How does a binder grip a surface where lysines, asparagines and a glutamate lie among a few nonpolar side chains? Polar groups need partners to replace the water they lose, while hydrocarbon needs a close fit. That is the problem posed by this site on lipoprotein NlpC from Gammaproteobacteria, and the binder is a nanobody. All structures and binding effects here are model predictions, not experimental findings.

Target sequence: MNVPLSSSPSFTNVYKEWKGTPYKLGGTTQKGIDCSAFVQVGFADVLNMQLPRTTAEQARKGKWVDIKALKKGDLVFFKTGRRLRHVGIYMGNSEFLHASTSQGVMISNLKNPYWQRTYWQARRITP

Starting nanobody: EVQLVESGGGVVQPGGSLRLSCVASRITSDDYAMAWYRQTPGNQRDWLATIISGPPPDYADSVKGRFTVSRDNAKNTVYLQMNSLRPEDTALYYCRDVLDDYWGQGTLVTVSS

The two are predicted to dock like this:
């Protein structure tokens, strides 16, 4: 029953495979991917979980988590415009993995002023 | 395992500058994700800056405009240039490998007159 703490797959391995993949609204591949589809990739690969396709649906899954109680694998959500929402995967140490609209797949920090200002909520998804 | 070694800490007057260095002794890669954090006694480590291959560097609001992170690919070294230092910048400064989850031992910066 014992699985090593460092056993693959991991979110850092998902980053290494997908880094630099450009953002494409509605995209699902390494030629272009959007934020919620990238989260689907991460959860399928690392946690063997299926998530809904859209950010809005993902934002209603699991249970709410206070920002001070975040753990690796929690989803972090942002309000990036009047009707625009964004999602990433928390990696610990205020870091999160996401497909950035401007930079593609990358790692950002929740304490960056933009991400702090746009922060909405976090969710913990359990099977 | 990777060893990260910070250096360049010391005592400096308010308004002064320091440059911290972080050398990754066992990893050579043009593919990197490195960050700087700092810590005061009794507090959690505070994120300062991230530099990863590809996008521009990213900064915490408290240091933006005063601190600059950079990397010398040939030396596998990440730098934190700290300008206009203030007493509240006094802390133990850590280099972090984000991808492999390693931390250095830290280098102490004291800003005092």
């Amino acid at each position: 029953m014992n699985v090593p703490l460092s056993s693959s797959p991991s979110f850092t391995n998902v980053y290494k495979e997908w880094k630099g993949t450009p953002y494409k609204l509605g995209g699902t591949t390494q030629k272009g991917i959007d934020c919620s589809a990238f989260v689907q990739v991460g959860f399928a690969d690392v946690l063997n979980m299926q998530l809904p396709r859209t950010t809005a649906e993902q934002a209603r899954k699991g249970k709410w988590v206070d920002i001070k109680a975040l753990k690796k694998g929690d989803l972090v959500f942002f309000k990036t415009g009047r009707r625009l929402r964004h999602v990433g995967i928390y990696m610990g140490n205020s870091e999160f993995l996401h497909a950035s609209t401007s930079q593609g797949v990358m790692i950002s920090n929740l304490k960056n002023p933009y991400w702090q200002r746009t922060y909405w909520q976090a969710r913990r998804i359990t099977p | 395992e990777v060893q990260l070694v910070e250096s360049g800490g010391g005592v400096v007057q308010p308004g002064g500058s320091l440059r911290l260095s972080c050398v990754a002794s066992r990893i050579t890669s043009d593919d990197y994700a490195m960050a700087w954090y700092r810590q005061t006694p009794g507090n959690q480590r505070d994120w300062l800056a991230t530099i990863i291959s590809g996008p521009p560097p990213d900064y915490a609001d408290s240091v933006k405009g005063r601190f600059t992170v950079s990397r010398d690919n040939a030396k596998n070294t990440v730098y934190l240039q700290m300008n206009s230092l203030r007493p509240e910048d006094t802390a133990l400064y850590y280099c972090r490998d984000v991808l492999d989850d390693y931390w250095g031992q830290g280098t102490l910066v004291t800003v005092s007159s």

Numbering is sequential along each chain, not by an antibody scheme. Each mutant is made from and compared with the reference, the best design so far.

Leu99, in the binder's CDR3 loop, rests against target Tyr15 and Lys16 on a helix. Would Leu99→Val compromise the hold?

Prediction: Yes, severely. No reliable pose emerges, and the starting design remains the reference. Valine is also nonpolar, but it is shorter and may not reach the helix.

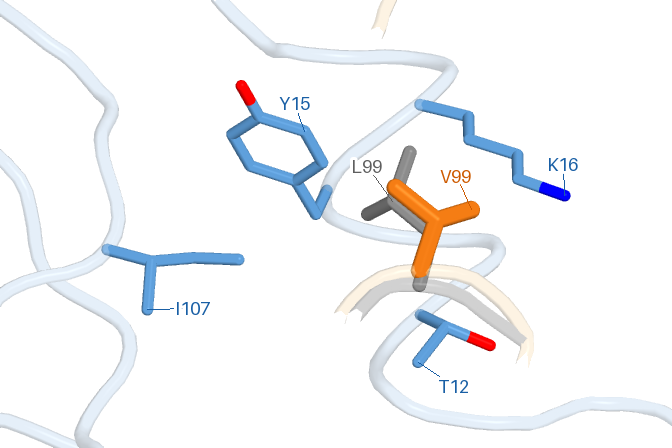
Leu99→Val overlaid on the reference pose near target Thr12, Tyr15, Lys16 and Ile107, with the old side chain gray, the new one orange and target residues blue. Each close-up shows one of several predicted models, with close polar atoms joined by dashes; the text follows the consensus of the predictions, so the two can differ.

Binder Asp58 in CDR2 hydrogen-bonds to target Asn112, while Arg96 in CDR3 touches target Asn93 and forms a salt bridge with Glu95. Would Asp58→Pro with Arg96→Gly bind weaker or stronger?

Prediction: Much weaker, with no dependable placement. Both swaps remove polar partners and alter backbone flexibility, so either could be responsible.

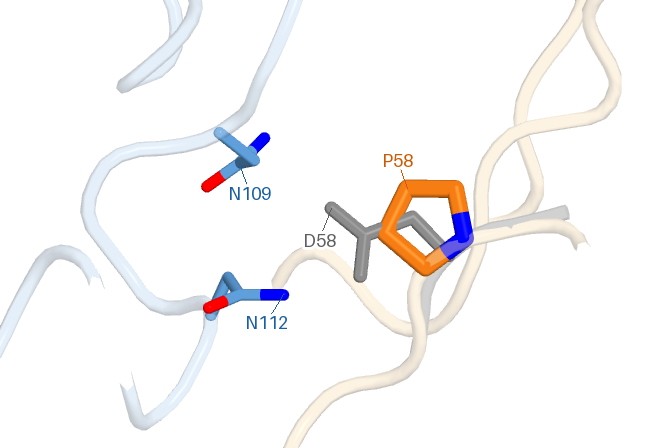
Asp58→Pro overlaid on the reference pose near target Asn109 and Asn112.

The binder's CDR1 residue Asp31 forms a salt bridge with target Lys19, and its CDR2 residue Ser53 grazes target Tyr15 and Lys19. Verdict on Asp31→Gly with Ser53→Gly?

Prediction: Strongly detrimental, leaving the pose uncertain. Losing the charge pair or loosening the loops could explain it, but the swaps are not tested separately.

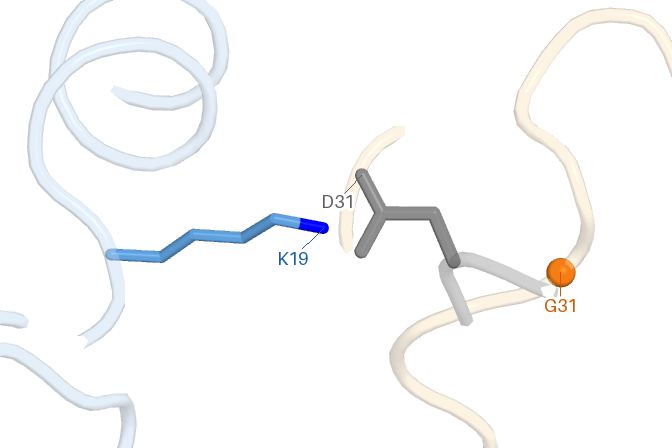
Asp31→Gly overlaid on the reference pose beside target Lys19.

Asp100 in the binder's CDR3 makes a salt bridge with target Lys16. Does Asp100→Tyr reduce the hold?

Prediction: No, it becomes much firmer, and this mutant is the new reference. Tyr100 hydrogen-bonds to target Lys16, and the backbone of binder Asp30 gains a hydrogen bond to target Lys19. Binder Asp31 and Leu99 stop packing against target Lys19 and Lys16, respectively. A neutral partner may cost less to strip of water, though the contacts alone hardly explain so large a gain.

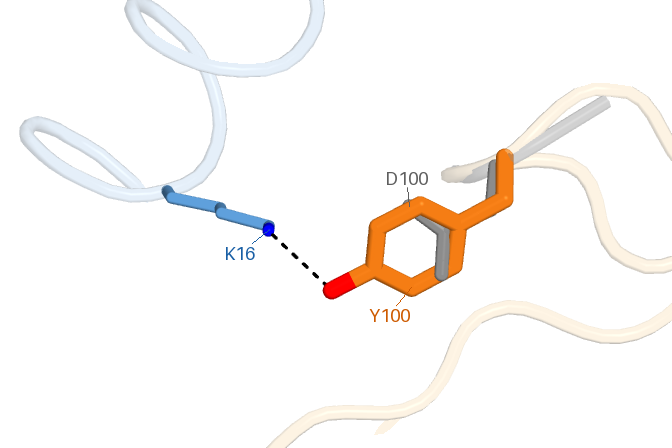
Asp100→Tyr beside target Lys16.

Binder Leu99 now lies against target Thr12 and Tyr15, with a backbone hydrogen bond to Thr12. Is Leu99→Val an improvement in this setting?

Prediction: No, it is a large step backward, again without a trustworthy pose. Valine has the same backbone groups, which suggests that leucine's reach and shape are what matter.

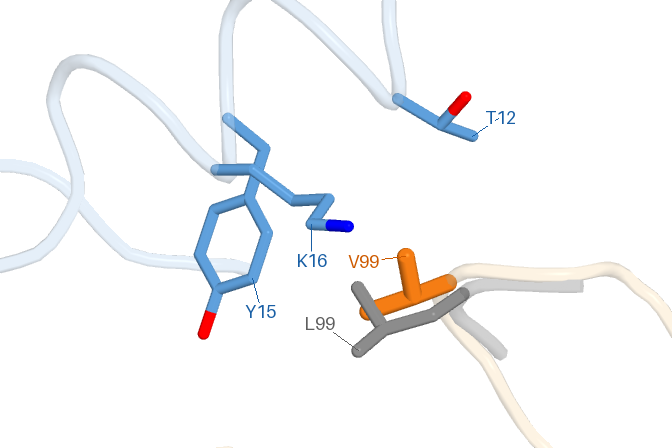
Leu99→Val near target Thr12, Tyr15 and Lys16.

In the binder's CDR2, Ser53 hydrogen-bonds to target Lys19, and Pro55 sits against target Gln103 and Met106. With Ser53→Arg and Pro55→Gly, does the binder hold on as well?

Prediction: No, far less well, and its placement is unresolved. Arginine brings positive charge near a lysine, while glycine gives up proline's packing surface. Either might do the damage.

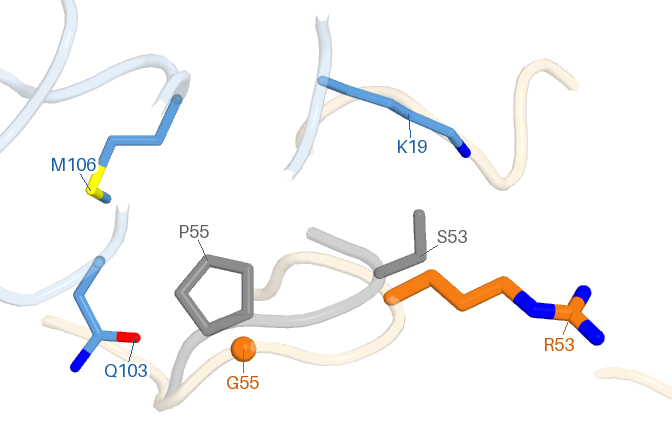
Ser53→Arg and Pro55→Gly overlaid on the reference pose near target Lys19, Gln103 and Met106.

Would Leu99→Arg, at the CDR3 position touching target Thr12 and Tyr15, compromise the hold?

Prediction: Yes, greatly, and no convincing complex forms. A long, charged side chain probably suits this packing role poorly, especially with target Lys16 nearby.

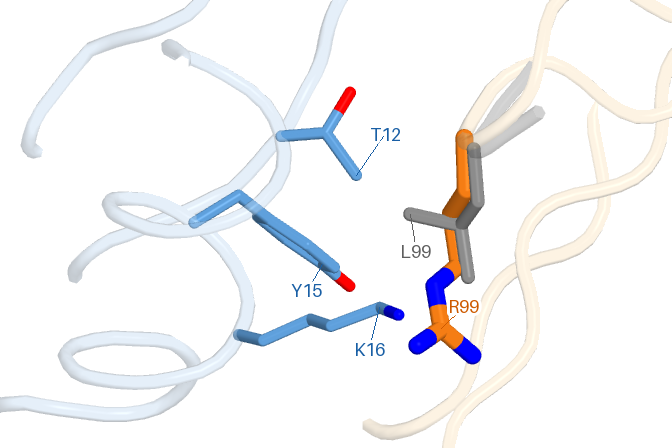
Leu99→Arg overlaid on the reference pose near target Thr12, Tyr15 and Lys16.

Binder Tyr100 hydrogen-bonds to target Lys16. Would Tyr100→Trp bind weaker or stronger?

Prediction: Much weaker, with no well-defined pose. Tryptophan is bulkier and, unlike tyrosine or aspartate, has no side-chain oxygen to offer the lysine. Aromatic character alone seems insufficient.

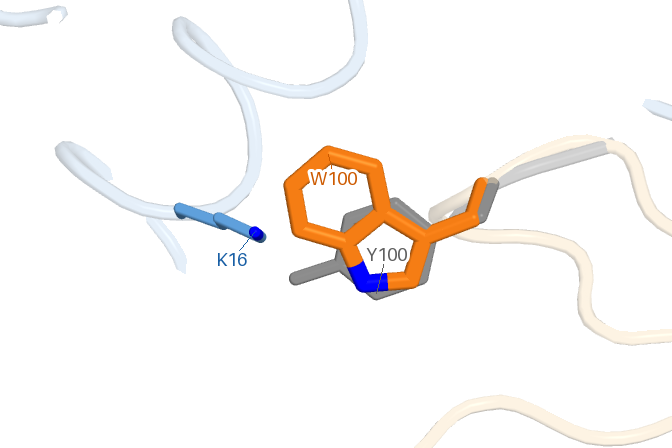
Tyr100→Trp beside target Lys16.

Verdict on Leu99→Gln, where the binder's leucine meets target Thr12 and Tyr15?

Prediction: Highly detrimental, and the binder finds no clear position. Glutamine is close to leucine in size, but its polar amide probably makes a poor substitute for branched hydrocarbon.

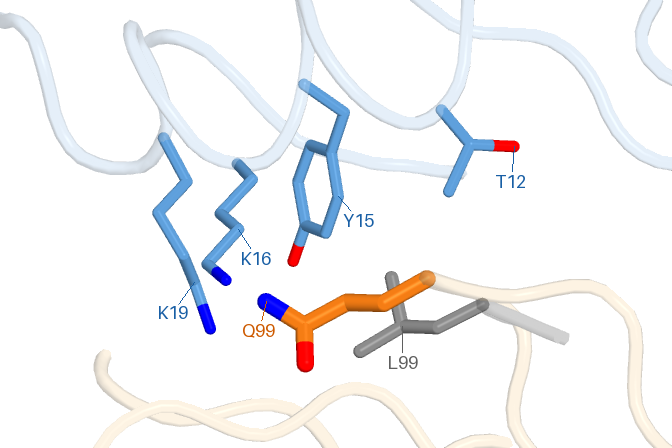
Leu99→Gln near target Thr12, Tyr15, Lys16 and Lys19.

Binder Asp31 pairs with target Lys19, while Leu99 contacts target Thr12 and Tyr15. Do Asp31→Leu and Leu99→Met together reduce the hold?

Prediction: Yes, sharply, with no credible pose. Leucine cannot form the salt bridge, and flexible methionine may fit the helix less snugly. The pairing leaves methionine's own effect unknown.

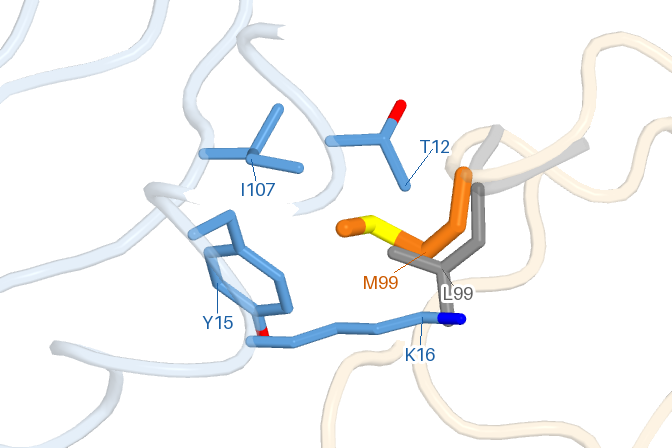
Leu99→Met overlaid on the reference pose near target Thr12, Tyr15, Lys16 and Ile107.

At the end of the binder's CDR3, Asp101 only brushes target Asn93, and Tyr102 has no lasting contact. Is Asp101→Glu with Tyr102→Met an improvement?

Prediction: Yes, a clear one, and both swaps join Tyr100 in the reference. Glu101 forms a salt bridge with target Lys72, while Met102 makes no persistent contact. Binder Leu99 shifts from target Thr12 back to Lys16, Asp31 again packs against target Lys19, and binder Trp103 leaves target Asn93. Glutamate's extra reach is a plausible cause, but neither swap is isolated.

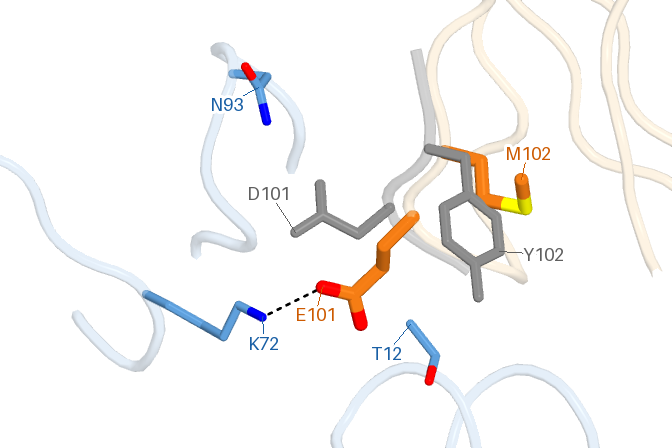
Asp101→Glu and Tyr102→Met with target Thr12, Lys72 and Asn93.

Binder Leu99 once more rests on target Tyr15 and Lys16. With Leu99→Ser, does the binder hold on as well?

Prediction: No, much less well. Ser99 merely skims target Thr12, Tyr15 and Lys16. Elsewhere, binder Ile52 moves from target Met106 to Ile107, and binder Trp103 regains target Asn93. Small, polar serine probably leaves leucine's space unfilled.

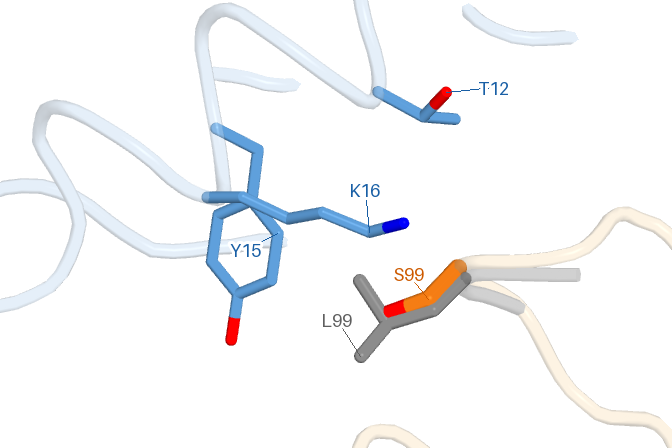
Leu99→Ser near target Thr12, Tyr15 and Lys16.

In the binder's CDR1, Asp30 has no stable contact, while Asp31 packs and pairs with target Lys19. Would Asp30→Asn with Asp31→Trp compromise the hold?

Prediction: Yes, considerably. Neither new residue engages the target consistently, although binder Tyr32 now lies against target Tyr15, Lys16 and Lys19. The lost salt bridge is a likely contributor, but both swaps remove negative charge near these lysines.

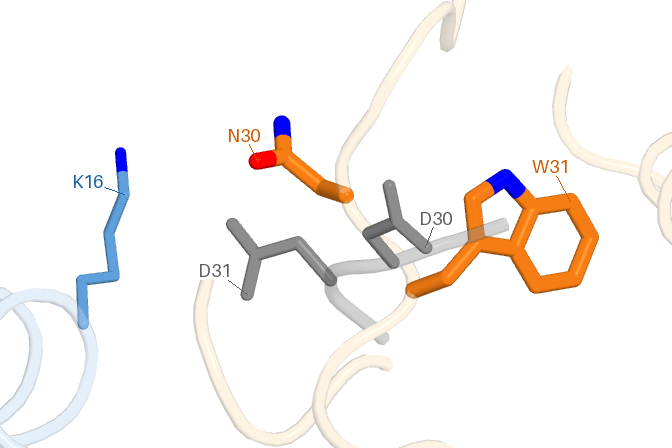
Asp30→Asn and Asp31→Trp near target Lys16, with the old binder overlaid on the new pose.

Pro55 in the binder's CDR2 contacts target Gln103 and Met106. Would Pro55→Phe bind weaker or stronger?

Prediction: Much stronger, and Phe55 is carried into the reference. The ring keeps both contacts and also reaches target Lys19, to which the backbone of binder Ser53 gains a hydrogen bond. Binder Tyr37 packs against target Asn93, Ile52 trades target Met106 for Ile107, and Asp31 loses its packing on Lys19. The broad ring probably covers more hydrocarbon, including the lysine's stem.

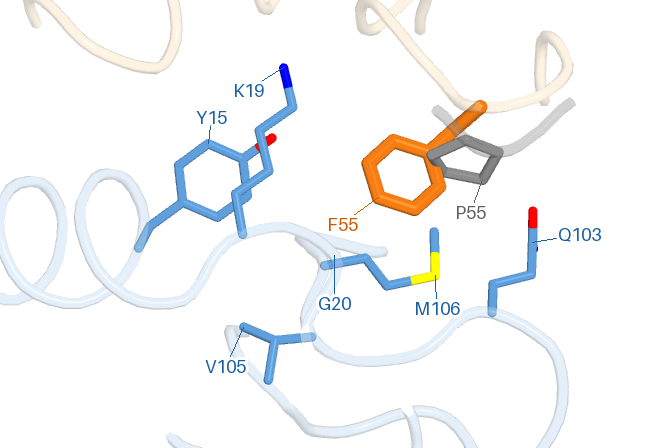
Pro55→Phe among target Tyr15, Lys19, Gly20, Gln103, Val105 and Met106.

Binder Ser53 now hydrogen-bonds to target Lys19 through both backbone and side chain, while Tyr59, also in CDR2, lightly touches target Asn112 and Pro113. Verdict on Ser53→Gly with Tyr59→Phe?

Prediction: Strongly detrimental. Gly53 loses its grip on the target, and Phe59 only grazes target Pro113. The missing bonds to Lys19 seem the likelier cause, although the swap at position 59 may contribute.

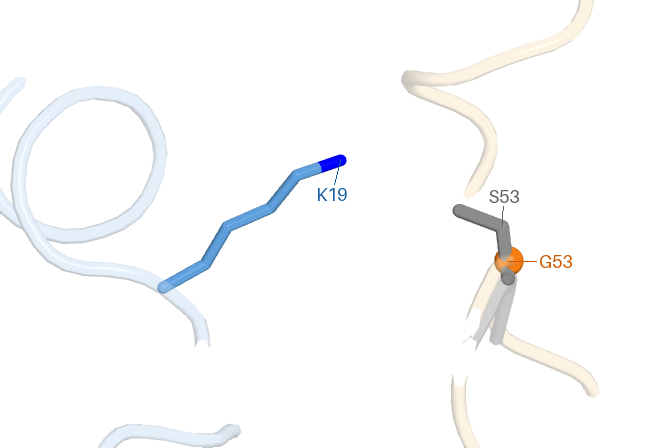
Ser53→Gly beside target Lys19.

Val98 in the binder's CDR3 nestles against the target's strand residues Glu95 and Ile107. Does Val98→Leu reduce the hold?

Prediction: Yes, greatly. The binder adopts a different pose, with Leu98 against target Asn112, Pro113 and Tyr114 and its backbone hydrogen-bonded to Asn112. The original space may be too tight for an extra carbon.

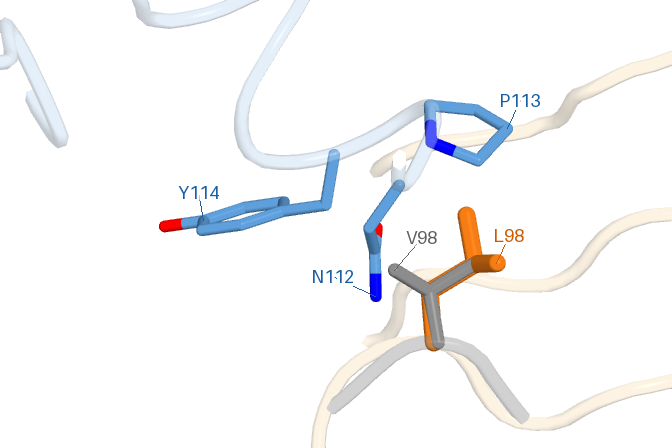
Val98→Leu near target Asn112, Pro113 and Tyr114, with the old binder overlaid on the new pose.

The best design overall carries Pro55→Phe, Asp100→Tyr, Asp101→Glu and Tyr102→Met. It is predicted to bind far better than the start, with a confidently modelled interface.

Final nanobody: EVQLVESGGGVVQPGGSLRLSCVASRITSDDYAMAWYRQTPGNQRDWLATIISGFPPDYADSVKGRFTVSRDNAKNTVYLQMNSLRPEDTALYYCRDVLYEMWGQGTLVTVSS

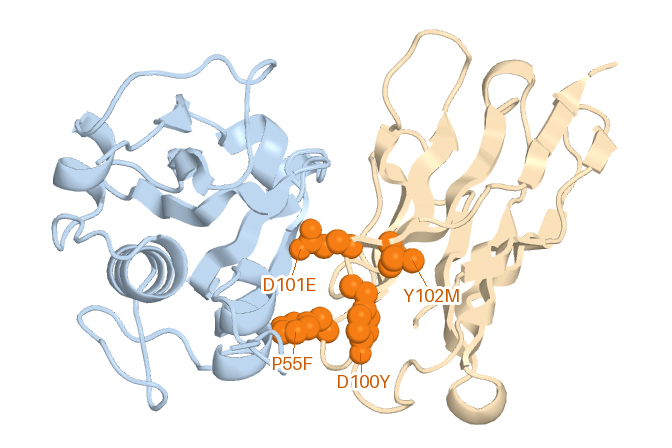
The final complex, with the target pale blue, the binder pale orange and side chains that differ from the start as orange spheres.

What does this target want from a binder? The predictions favor nonpolar side chains of well-matched size: Leu99 against target Tyr15 and Lys16, compact Val98 against target Glu95 and Ile107, and aromatic Phe55 across target Lys19, Gln103 and Met106. They also favor tyrosine at binder position 100, although its bond to target Lys16 is not a steady feature of the final model.

Around these, the favored design matches polar groups: binder Asp31 and Ser53 with target Lys19, Glu101 with target Lys72, Arg96 with target Glu95, and Asp58 with target Asn112. These binder positions are only ever changed alongside others, so their individual worth is less certain. The untested framework residues Tyr37, near target Asn93 and Glu95, and Trp47, against target Asn109, Lys111 and Asn112, extend the interface.

The predictions argue against shorter, polar or charged replacements for binder Leu99, leucine at 98, tryptophan at 100, and combinations of swaps that strip target Lys19 of its polar partners.